The starting design is a 79-residue minibinder set against a universal stress protein.

Target sequence: MYRSILVPIDISETDLTRHVVPQVLAHAKTAKVHFLAVIPTVPFYASLGLAYSTEFPDRSGLQAKASEKLEEIIKQFNIPAGRSQTHVVYGPPKDQILKLAEAVDAELIVIASHKPGFSTYLLGSTAAAVVRHAKCPVLVVR

Starting binder sequence: SDERPYRFIVVEEAAGEPPRAVRVTAKELRRRIRAEGERIRSAGKRAMFIIEDLETGSVVYLPANPDSAALIRPVIAAI

Here is the predicted structure of the unmutated complex.
């Protein structure tokens, strides 16, 4: 049974997050679950539509908005508050996922994926980097 | 359950060979990981194990060494 599970959450991809809920619950009966949202570079701001608005927050305001979204998203997991922890960080997603996995001694990383091509095990660049360098199993859920 | 079907795939880095794949049950999976992990360790190669749950399509990626047999046990036991 795992003690520490890392679940990276793409707060812009709500449908993907829903797909990992059963797998996280199956493995997290007693584990601490670390939920991670990574805020990437300036192109990510543009993908959120923030470049068009006076609503564009400074870095701390963007972190607060991401944290609020993450807290809302993780409610569907129903992990008791004493075993759940959220993390919001800036940087390249692959680096931040691996950094946190090491910091919390993650024994499993659960990543939602858009479907890989049929009969191939293609991954997006973030997931591919994580599986290449992780020291624990990486469960990719579709 | 012990009879749950998986596809076990070994991808060797820079091998020039196609990946090797076999269908195994959950019961046999850890033994296969251990055996292949030792073969790769003895050959001094780098590789990755890919384990596909044939009922759900979920995929687990592991380092290709014998110790991964212990790492996978909680994953397959929970399912």
């Amino acid at each position: 049974m795992y003690r520490s599970i890392l679940v990276p959450i793409d707060i812009s991809e709500t449908d993907l997050t829903r797909h990992v809920v059963p797998q996280v619950l199956a493995h997290a009966k007693t584990a601490k679950v670390h939920f991670l949202a990574v805020i990437p570079t300036v192109p990510f701001y543009a993908s959120l539509g923030l470049a068009y608005s006076t609503e564009f927050p400074d870095r701390s305001g963007l972190q607060a908005k991401a944290s609020e979204k993450l807290e809302e998203i993780i409610k569907q997991f129903n992990i008791p508050a004493g075993r759940s922890q959220t993390h919001v960080v800036y940087g390249p997603p692959k680096d931040q996922i691996l950094k946190l996995a090491e910091a919390v001694d993650a024994e499993l990383i659960v990543i939602a994926s858009h479907k890989p091509g049929f009969s191939t095990y293609l991954l997006g660049s973030t997931a591919a980097a994580v599986v290449r360098h992780a020291k624990c199993p990486v469960l990719v859920v579709r | 359950s012990d009879e749950r079907p998986y596809r076990f795939i070994v991808v060797e880095e820079a091998a020039g060979e196609p990946p090797r794949a076999v269908r195994v049950t959950a019961k046999e999976l850890r033994r296969r990981i251990r055996a292949e992990g030792e073969r790769i360790r003895s050959a001094g190669k780098r590789a990755m194990f890919i384990i596909e749950d044939l009922e759900t399509g979920s995929v687990v990626y592991l380092p290709a060494n014998p110790d991964s047999a212990a790492l996978i046990r909680p994953v397959i036991a929970a399912i």

All structures and outcomes here are computed rather than measured, and real binding may differ.

The binder's fourth strand pairs with a strand near the target's C-terminus, through backbone hydrogen bonds from binder Val59 to target Val140 and from binder Tyr61 to target Val138. On one side of this pairing, binder Ile9, Ile50, Glu52 and Val59 gather around Tyr121 in a target loop. On the other, the binder's second helix lies against target Tyr2, His27 and Pro137.

Every mutation is in the binder. Each mutant is compared with the parent, meaning the best design so far, which at first is the starting design.

## Mutant 1: E52V

Glu52, on the binder's third strand, lies against target Tyr121 and hydrogen-bonds to it. With valine here, the design ranks lower and has no reliable placement on the target. A short, branched, nonpolar side chain may suit this spot less well than a long polar one.

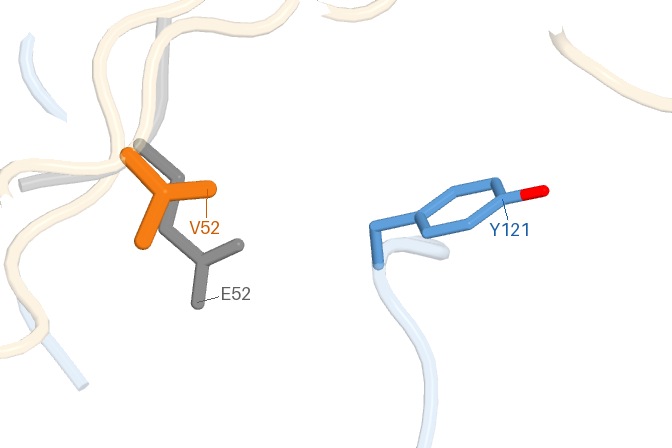
E52V beside target Tyr121, with the old side chain in gray, the new one in orange and the target in blue. The close-ups each come from a single predicted structure, whose polar contacts are dashed; only those that persist from model to model count as bonds in the text.

## Mutant 2: V59L+Y61W

Both mutations fall on the pairing strand, where the side chain of Val59 touches target Tyr121 and that of Tyr61 meets target Leu123, Val131 and Val140. The mutant scores below the parent, and its position is uncertain. Tryptophan may be too bulky for this patch, though the leucine could also be responsible.

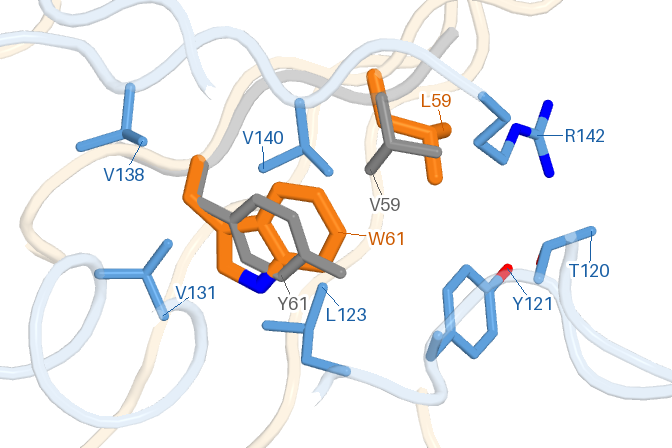
V59L+Y61W with target Tyr121, Leu123, Val131 and Val140.

## Mutant 3: V60L+Y61F

Val60, which rests on target Leu139, grows by one carbon, while Tyr61 loses its hydroxyl. The ranking hardly moves. Leu60 reaches target Pro137 as well as Leu139, and Phe61 keeps target Val131 and Val140 but loses Leu123. The hydroxyl seems dispensable, although opposing effects could be cancelling.

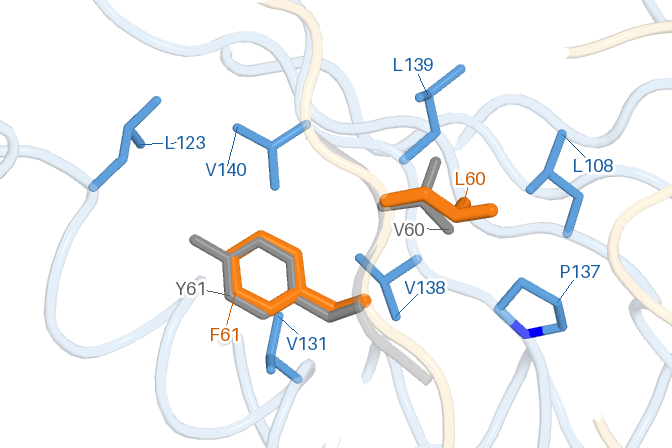
V60L+Y61F with target Leu123, Val131, Pro137, Leu139 and Val140.

## Mutant 4: M48F+L62F

Phenylalanines replace Met48, which touches target Val131, and Leu62, which touches target Pro137. This mutant scores level with the parent. Phe48 meets target Arg132 instead, and Phe62 stays on Pro137, joined by binder Ile72. The larger rings apparently rearrange the packing without improving it.

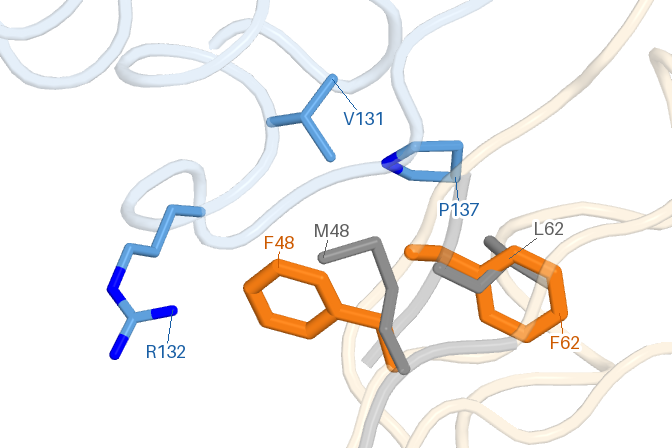
M48F+L62F with target Val131, Arg132 and Pro137.

## Mutant 5: Y61M

A flexible methionine replaces the ring that covers target Leu123, Val131 and Val140. The mutation is predicted to impair binding, and no dependable model of the complex emerges. Hydrophobic character alone seems insufficient at position 61, where a flat, rigid ring may cover the patch better.

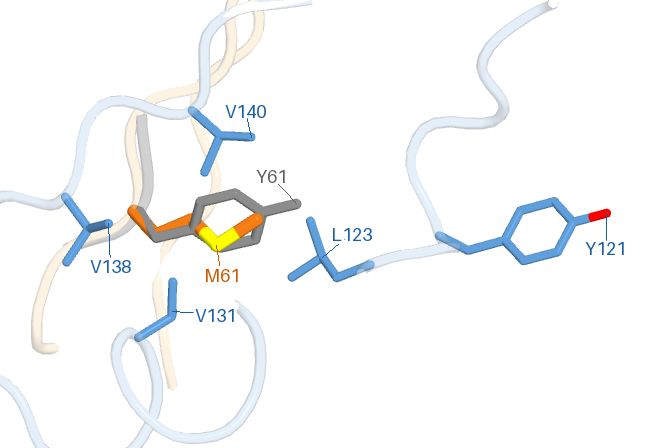
Y61M with target Leu123, Val131 and Val140.

## Mutant 6: Y61L+L71M

Leucine now replaces Tyr61 over the same patch, and methionine replaces Leu71, a helix residue touching target Pro137. The pair ranks lower, leaving the binder's placement in doubt. Loss of the ring is a plausible cause given Y61M, but L71M may contribute.

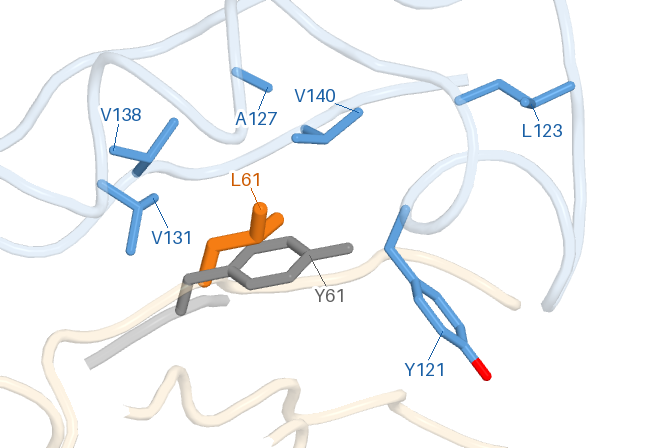
Y61L with target Leu123, Val131 and Val140.

## Mutant 7: V60Q

Val60, in contact with target Leu139, becomes a polar glutamine. This is expected to hurt binding. The modelled complex is too uncertain to supply new contacts, but an amide among nonpolar side chains would probably shed water without finding replacement hydrogen bonds.

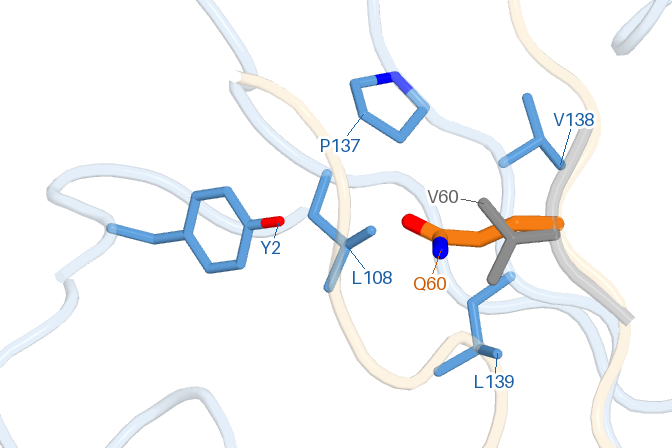
V60Q laid onto the parent's pose, with target Tyr2, Leu108, Pro137 and Leu139.

## Mutant 8: S58A

Ser58, on the pairing strand, only grazes target Gln23, Leu139, Val140 and Val141. Alanine leaves the ranking essentially unchanged. It brushes the same residues except Val141, suggesting that the serine hydroxyl adds little.

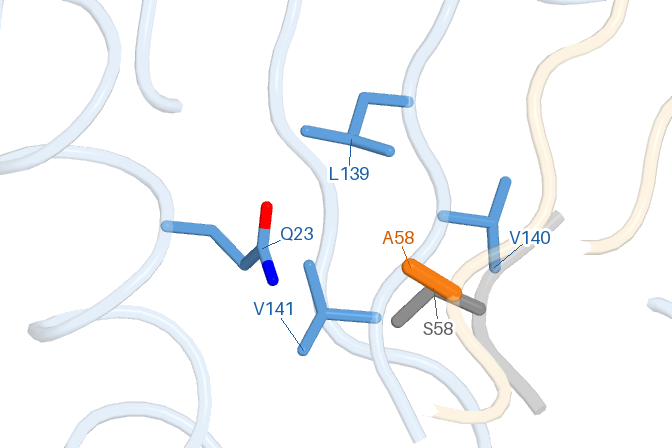
S58A with target Gln23, Leu139, Val140 and Val141.

## Mutant 9: V59F

Phenylalanine replaces Val59, whose side chain touches target Tyr121 and whose backbone bonds to target Val140. Mutant and parent score about equally. The ring lies against target Thr120 and Arg142 instead, and the backbone bond survives. That bond may matter more than which neighbours the side chain finds.

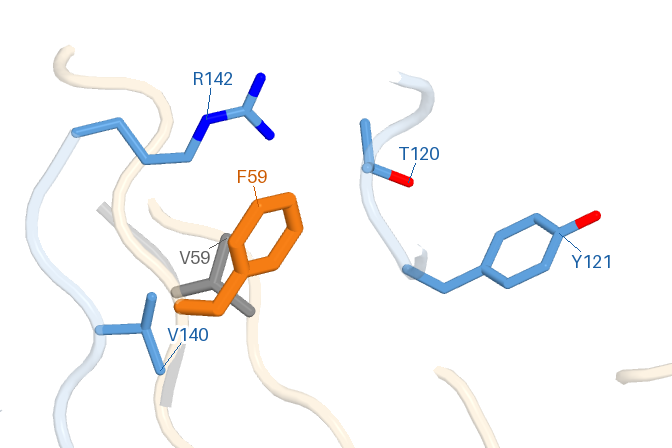
V59F with target Thr120, Tyr121, Val140 and Arg142.

## Mutant 10: E52I+I79A

Glu52, the partner of target Tyr121, becomes isoleucine, and the terminal Ile79, which has no lasting target contact, becomes alanine. The design scores below the parent and cannot be placed with confidence. The resemblance to E52V points toward a branched, nonpolar residue at 52 as the cause, though I79A is not tested alone.

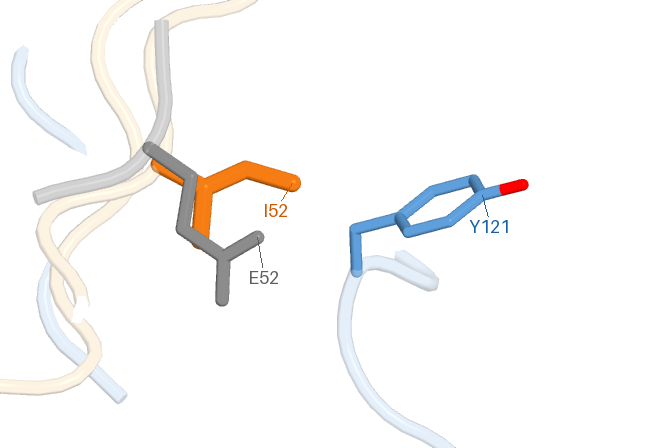
E52I beside target Tyr121.

## Mutant 11: I50V+E52Q

Ile50 and Glu52 both touch target Tyr121; here the first is shortened and the second loses its charge. Predicted binding stays about the same. Yet Val50 only skims target Phe118, and Gln52 holds no persistent contact. The glutamate's charge and hydrogen bond therefore look dispensable, and the earlier losses at 52 may reflect branching or lost polarity.

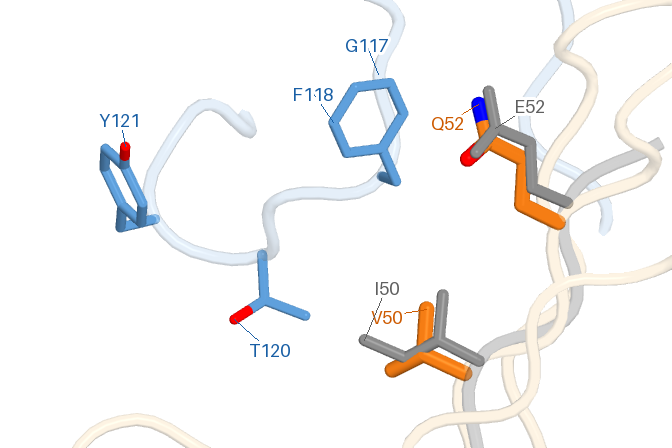
I50V+E52Q with target Phe118, Thr120 and Tyr121.

## Mutant 12: R7N+A78S

Arg7, in glancing contact with target Tyr121, becomes asparagine, and Ala78, against target His27, becomes serine. The mutant ranks alongside the parent. Asn7 makes no regular contact, while Ser78 hydrogen-bonds to His27. Such a bond may gain little because it replaces bonds to water. The starting design is still the parent.

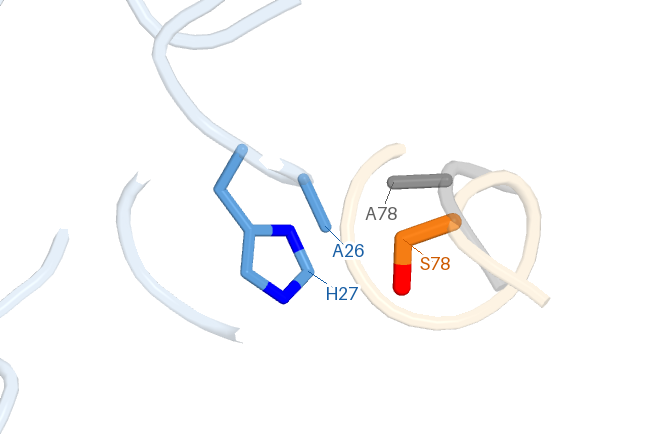
A78S with target Ala26 and His27.

## Mutant 13: V60L+P74R

Leucine again replaces Val60 on target Leu139, and arginine replaces Pro74, a second-helix residue touching target Tyr2. This mutant ranks far higher and becomes the parent, carrying both mutations forward.

The binder shifts on the target. Leu60 spans target Pro137 and Leu139, while Arg74 lies against target Tyr2 and forms a salt bridge with target Glu107, despite the nearby positive charge of target Arg3. Binder Val75 loses its contacts with target Tyr2 and His27.

The salt bridge is an attractive explanation, since V60L made little difference alongside Y61F. Removing a proline may also change how the helix settles. Neither mutation is tested alone, however, so the gain belongs to the pair.

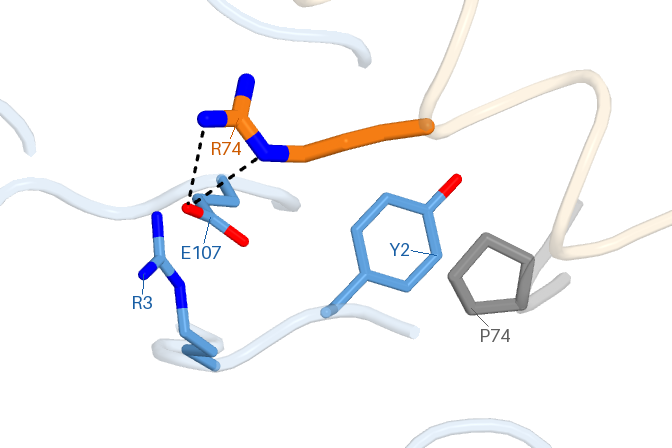
P74R with target Tyr2, Arg3 and Glu107, the old binder laid onto the new pose.

## Mutant 14: G16R

Gly16, in a binder loop with no stable target contact, becomes arginine. The ranking holds steady. Arg16 finds no partner either, which suggests that simply adding positive charge to the binder is not enough.

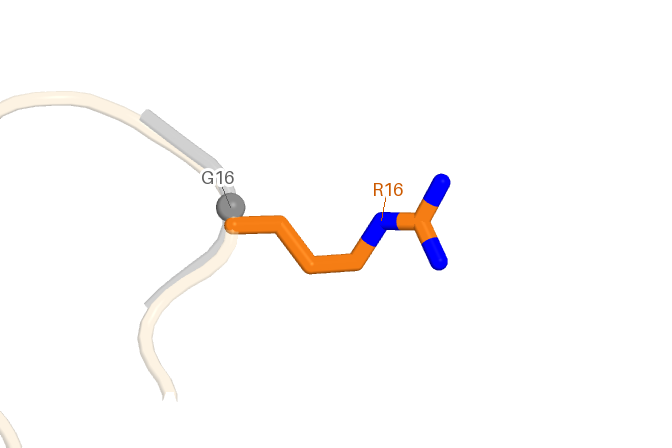
G16R, with no target residue near enough to draw.

## Mutant 15: R74K

Lysine replaces the arginine that touches target Tyr2 and pairs with target Glu107. The swap is predicted to improve binding, and this mutant becomes the parent. Lys74 keeps both interactions, and binder Leu71 now also touches Glu107. The smaller charged group may fit more easily here. Less repulsion from target Arg3 is possible but doubtful, since lysine is also positive and can still lie near it.

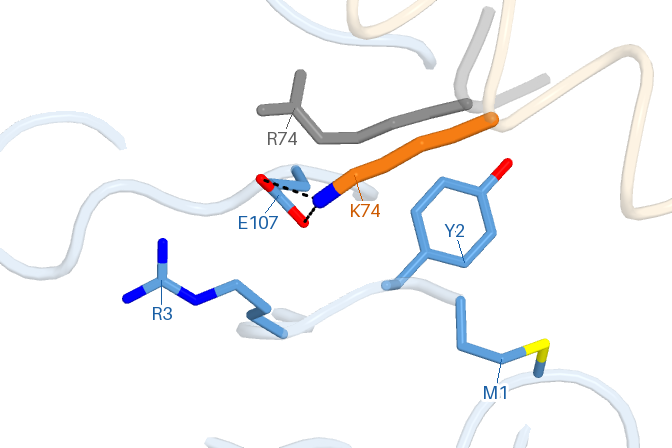
R74K with target Met1, Tyr2, Arg3 and Glu107.

## Mutant 16: L71A

Leu71, now against target Glu107, Cys136 and Pro137, is cut back to alanine. The mutant scores about as well as the parent. Ala71 retains only Pro137, so the leucine's other contacts appear to contribute little and are unlikely to explain the gain from R74K.

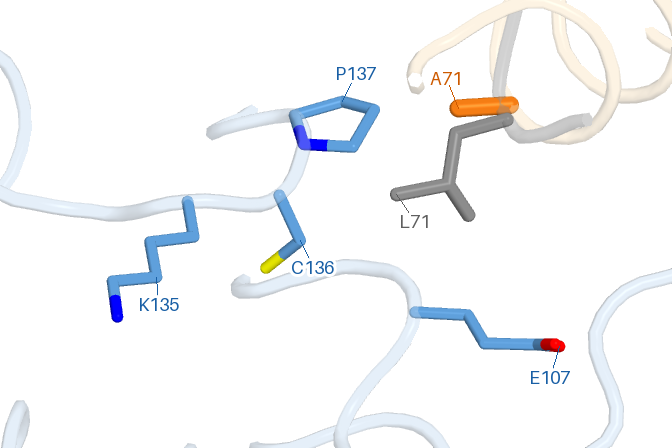
L71A with target Glu107, Cys136 and Pro137.

## Mutant 17: L60Q

Glutamine replaces Leu60, which covers target Pro137 and Leu139. The design ranks far lower. Gln60 keeps Pro137 but loses Leu139, and a regained contact between binder Val59 and target Tyr121 does not compensate. Together with V60Q, this single mutation argues that position 60 needs nonpolar packing against Leu139.

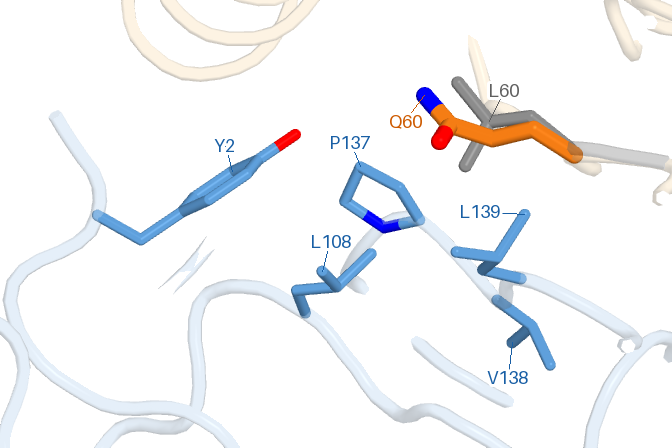
L60Q with target Tyr2, Leu108, Pro137 and Leu139.

## Mutant 18: A64V

Ala64, farther along the fourth strand and without a consistent target contact, becomes valine. The mutant scores above the parent and takes its place. Val64 does not engage the target either, although elsewhere binder Glu52 regains its hydrogen bond to target Tyr121. Direct contacts do not explain the gain; valine favors strand conformations and may steady the pairing strand.

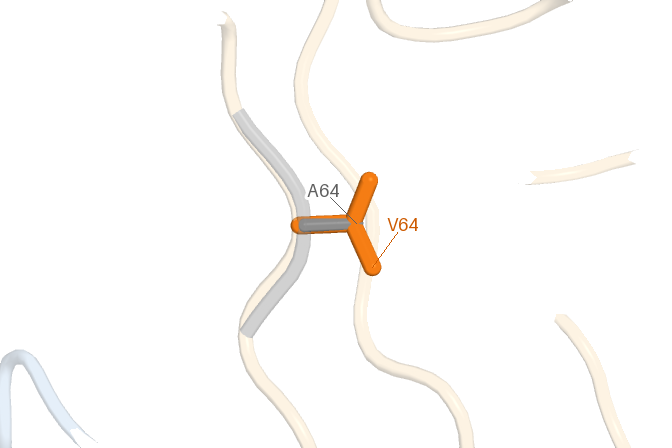
A64V, with no target residue near enough to draw.

## Mutant 19: Y61F

Tyr61, on target Val131 and Val140, loses its hydroxyl, this time with no accompanying mutation. The ranking is about the same, and the parent is kept. Phe61 preserves those contacts and the backbone bond to target Val138, and adds target Leu123. Binder Lys74 gains a hydrogen bond to the backbone of target Met1, while binder Glu52 loses its bond to target Tyr121. The ring appears to be the useful part of the tyrosine.

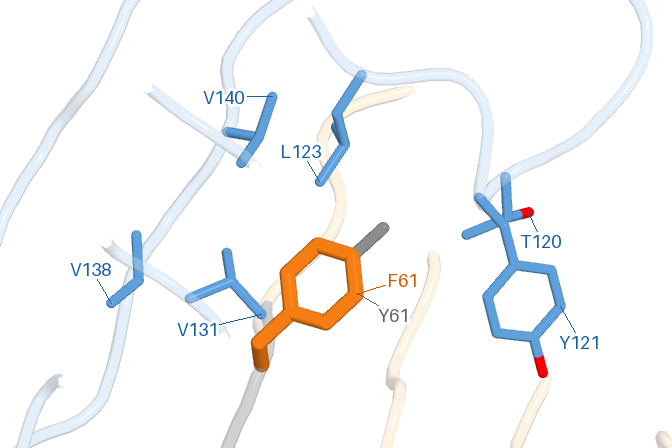
Y61F with target Leu123, Val131, Val138 and Val140.

## The final design

The best design overall is mutant 18, which carries V60L+A64V+P74K relative to the start. It ranks far above the starting design, and its interface is predicted with confidence.

Final binder sequence: SDERPYRFIVVEEAAGEPPRAVRVTAKELRRRIRAEGERIRSAGKRAMFIIEDLETGSVLYLPVNPDSAALIRKVIAAI

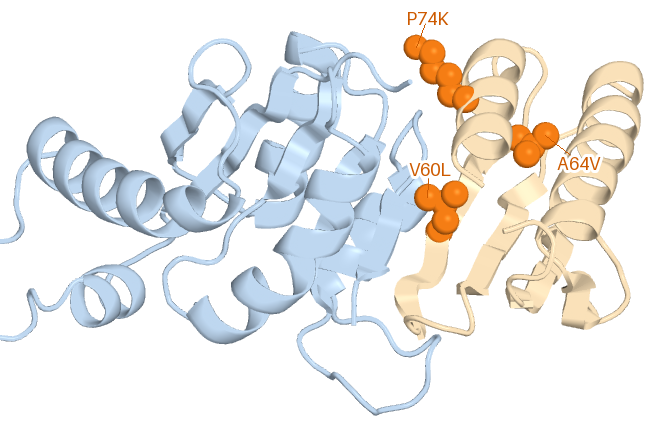
The final complex, with the target in pale blue, the binder in pale orange and the side chains changed by V60L+A64V+P74K as orange spheres.

## What this target wants

The predictions favor a binder strand that pairs with target Val138 and Val140 through the backbone of positions 61 and 59. On that strand, position 60 does best with an aliphatic side chain, such as leucine over target Pro137 and Leu139, and position 61 with tyrosine or phenylalanine over target Val131 and Val140. Valine is preferred to alanine at 64, perhaps as support for the strand. In the binder's helix, the favored residue at 74 is positive and reaches target Glu107 beside Tyr2, with lysine ahead of arginine.

Binder position 52, near target Thr120 and Tyr121, is best kept polar, while positions 48, 58, 62 and 78 tolerate the substitutions tried. The predictions disfavor glutamine at 60, nonaromatic residues at 61 and branched nonpolar residues at 52. Tryptophan at 61 is also suspect, though it appears only together with a second mutation.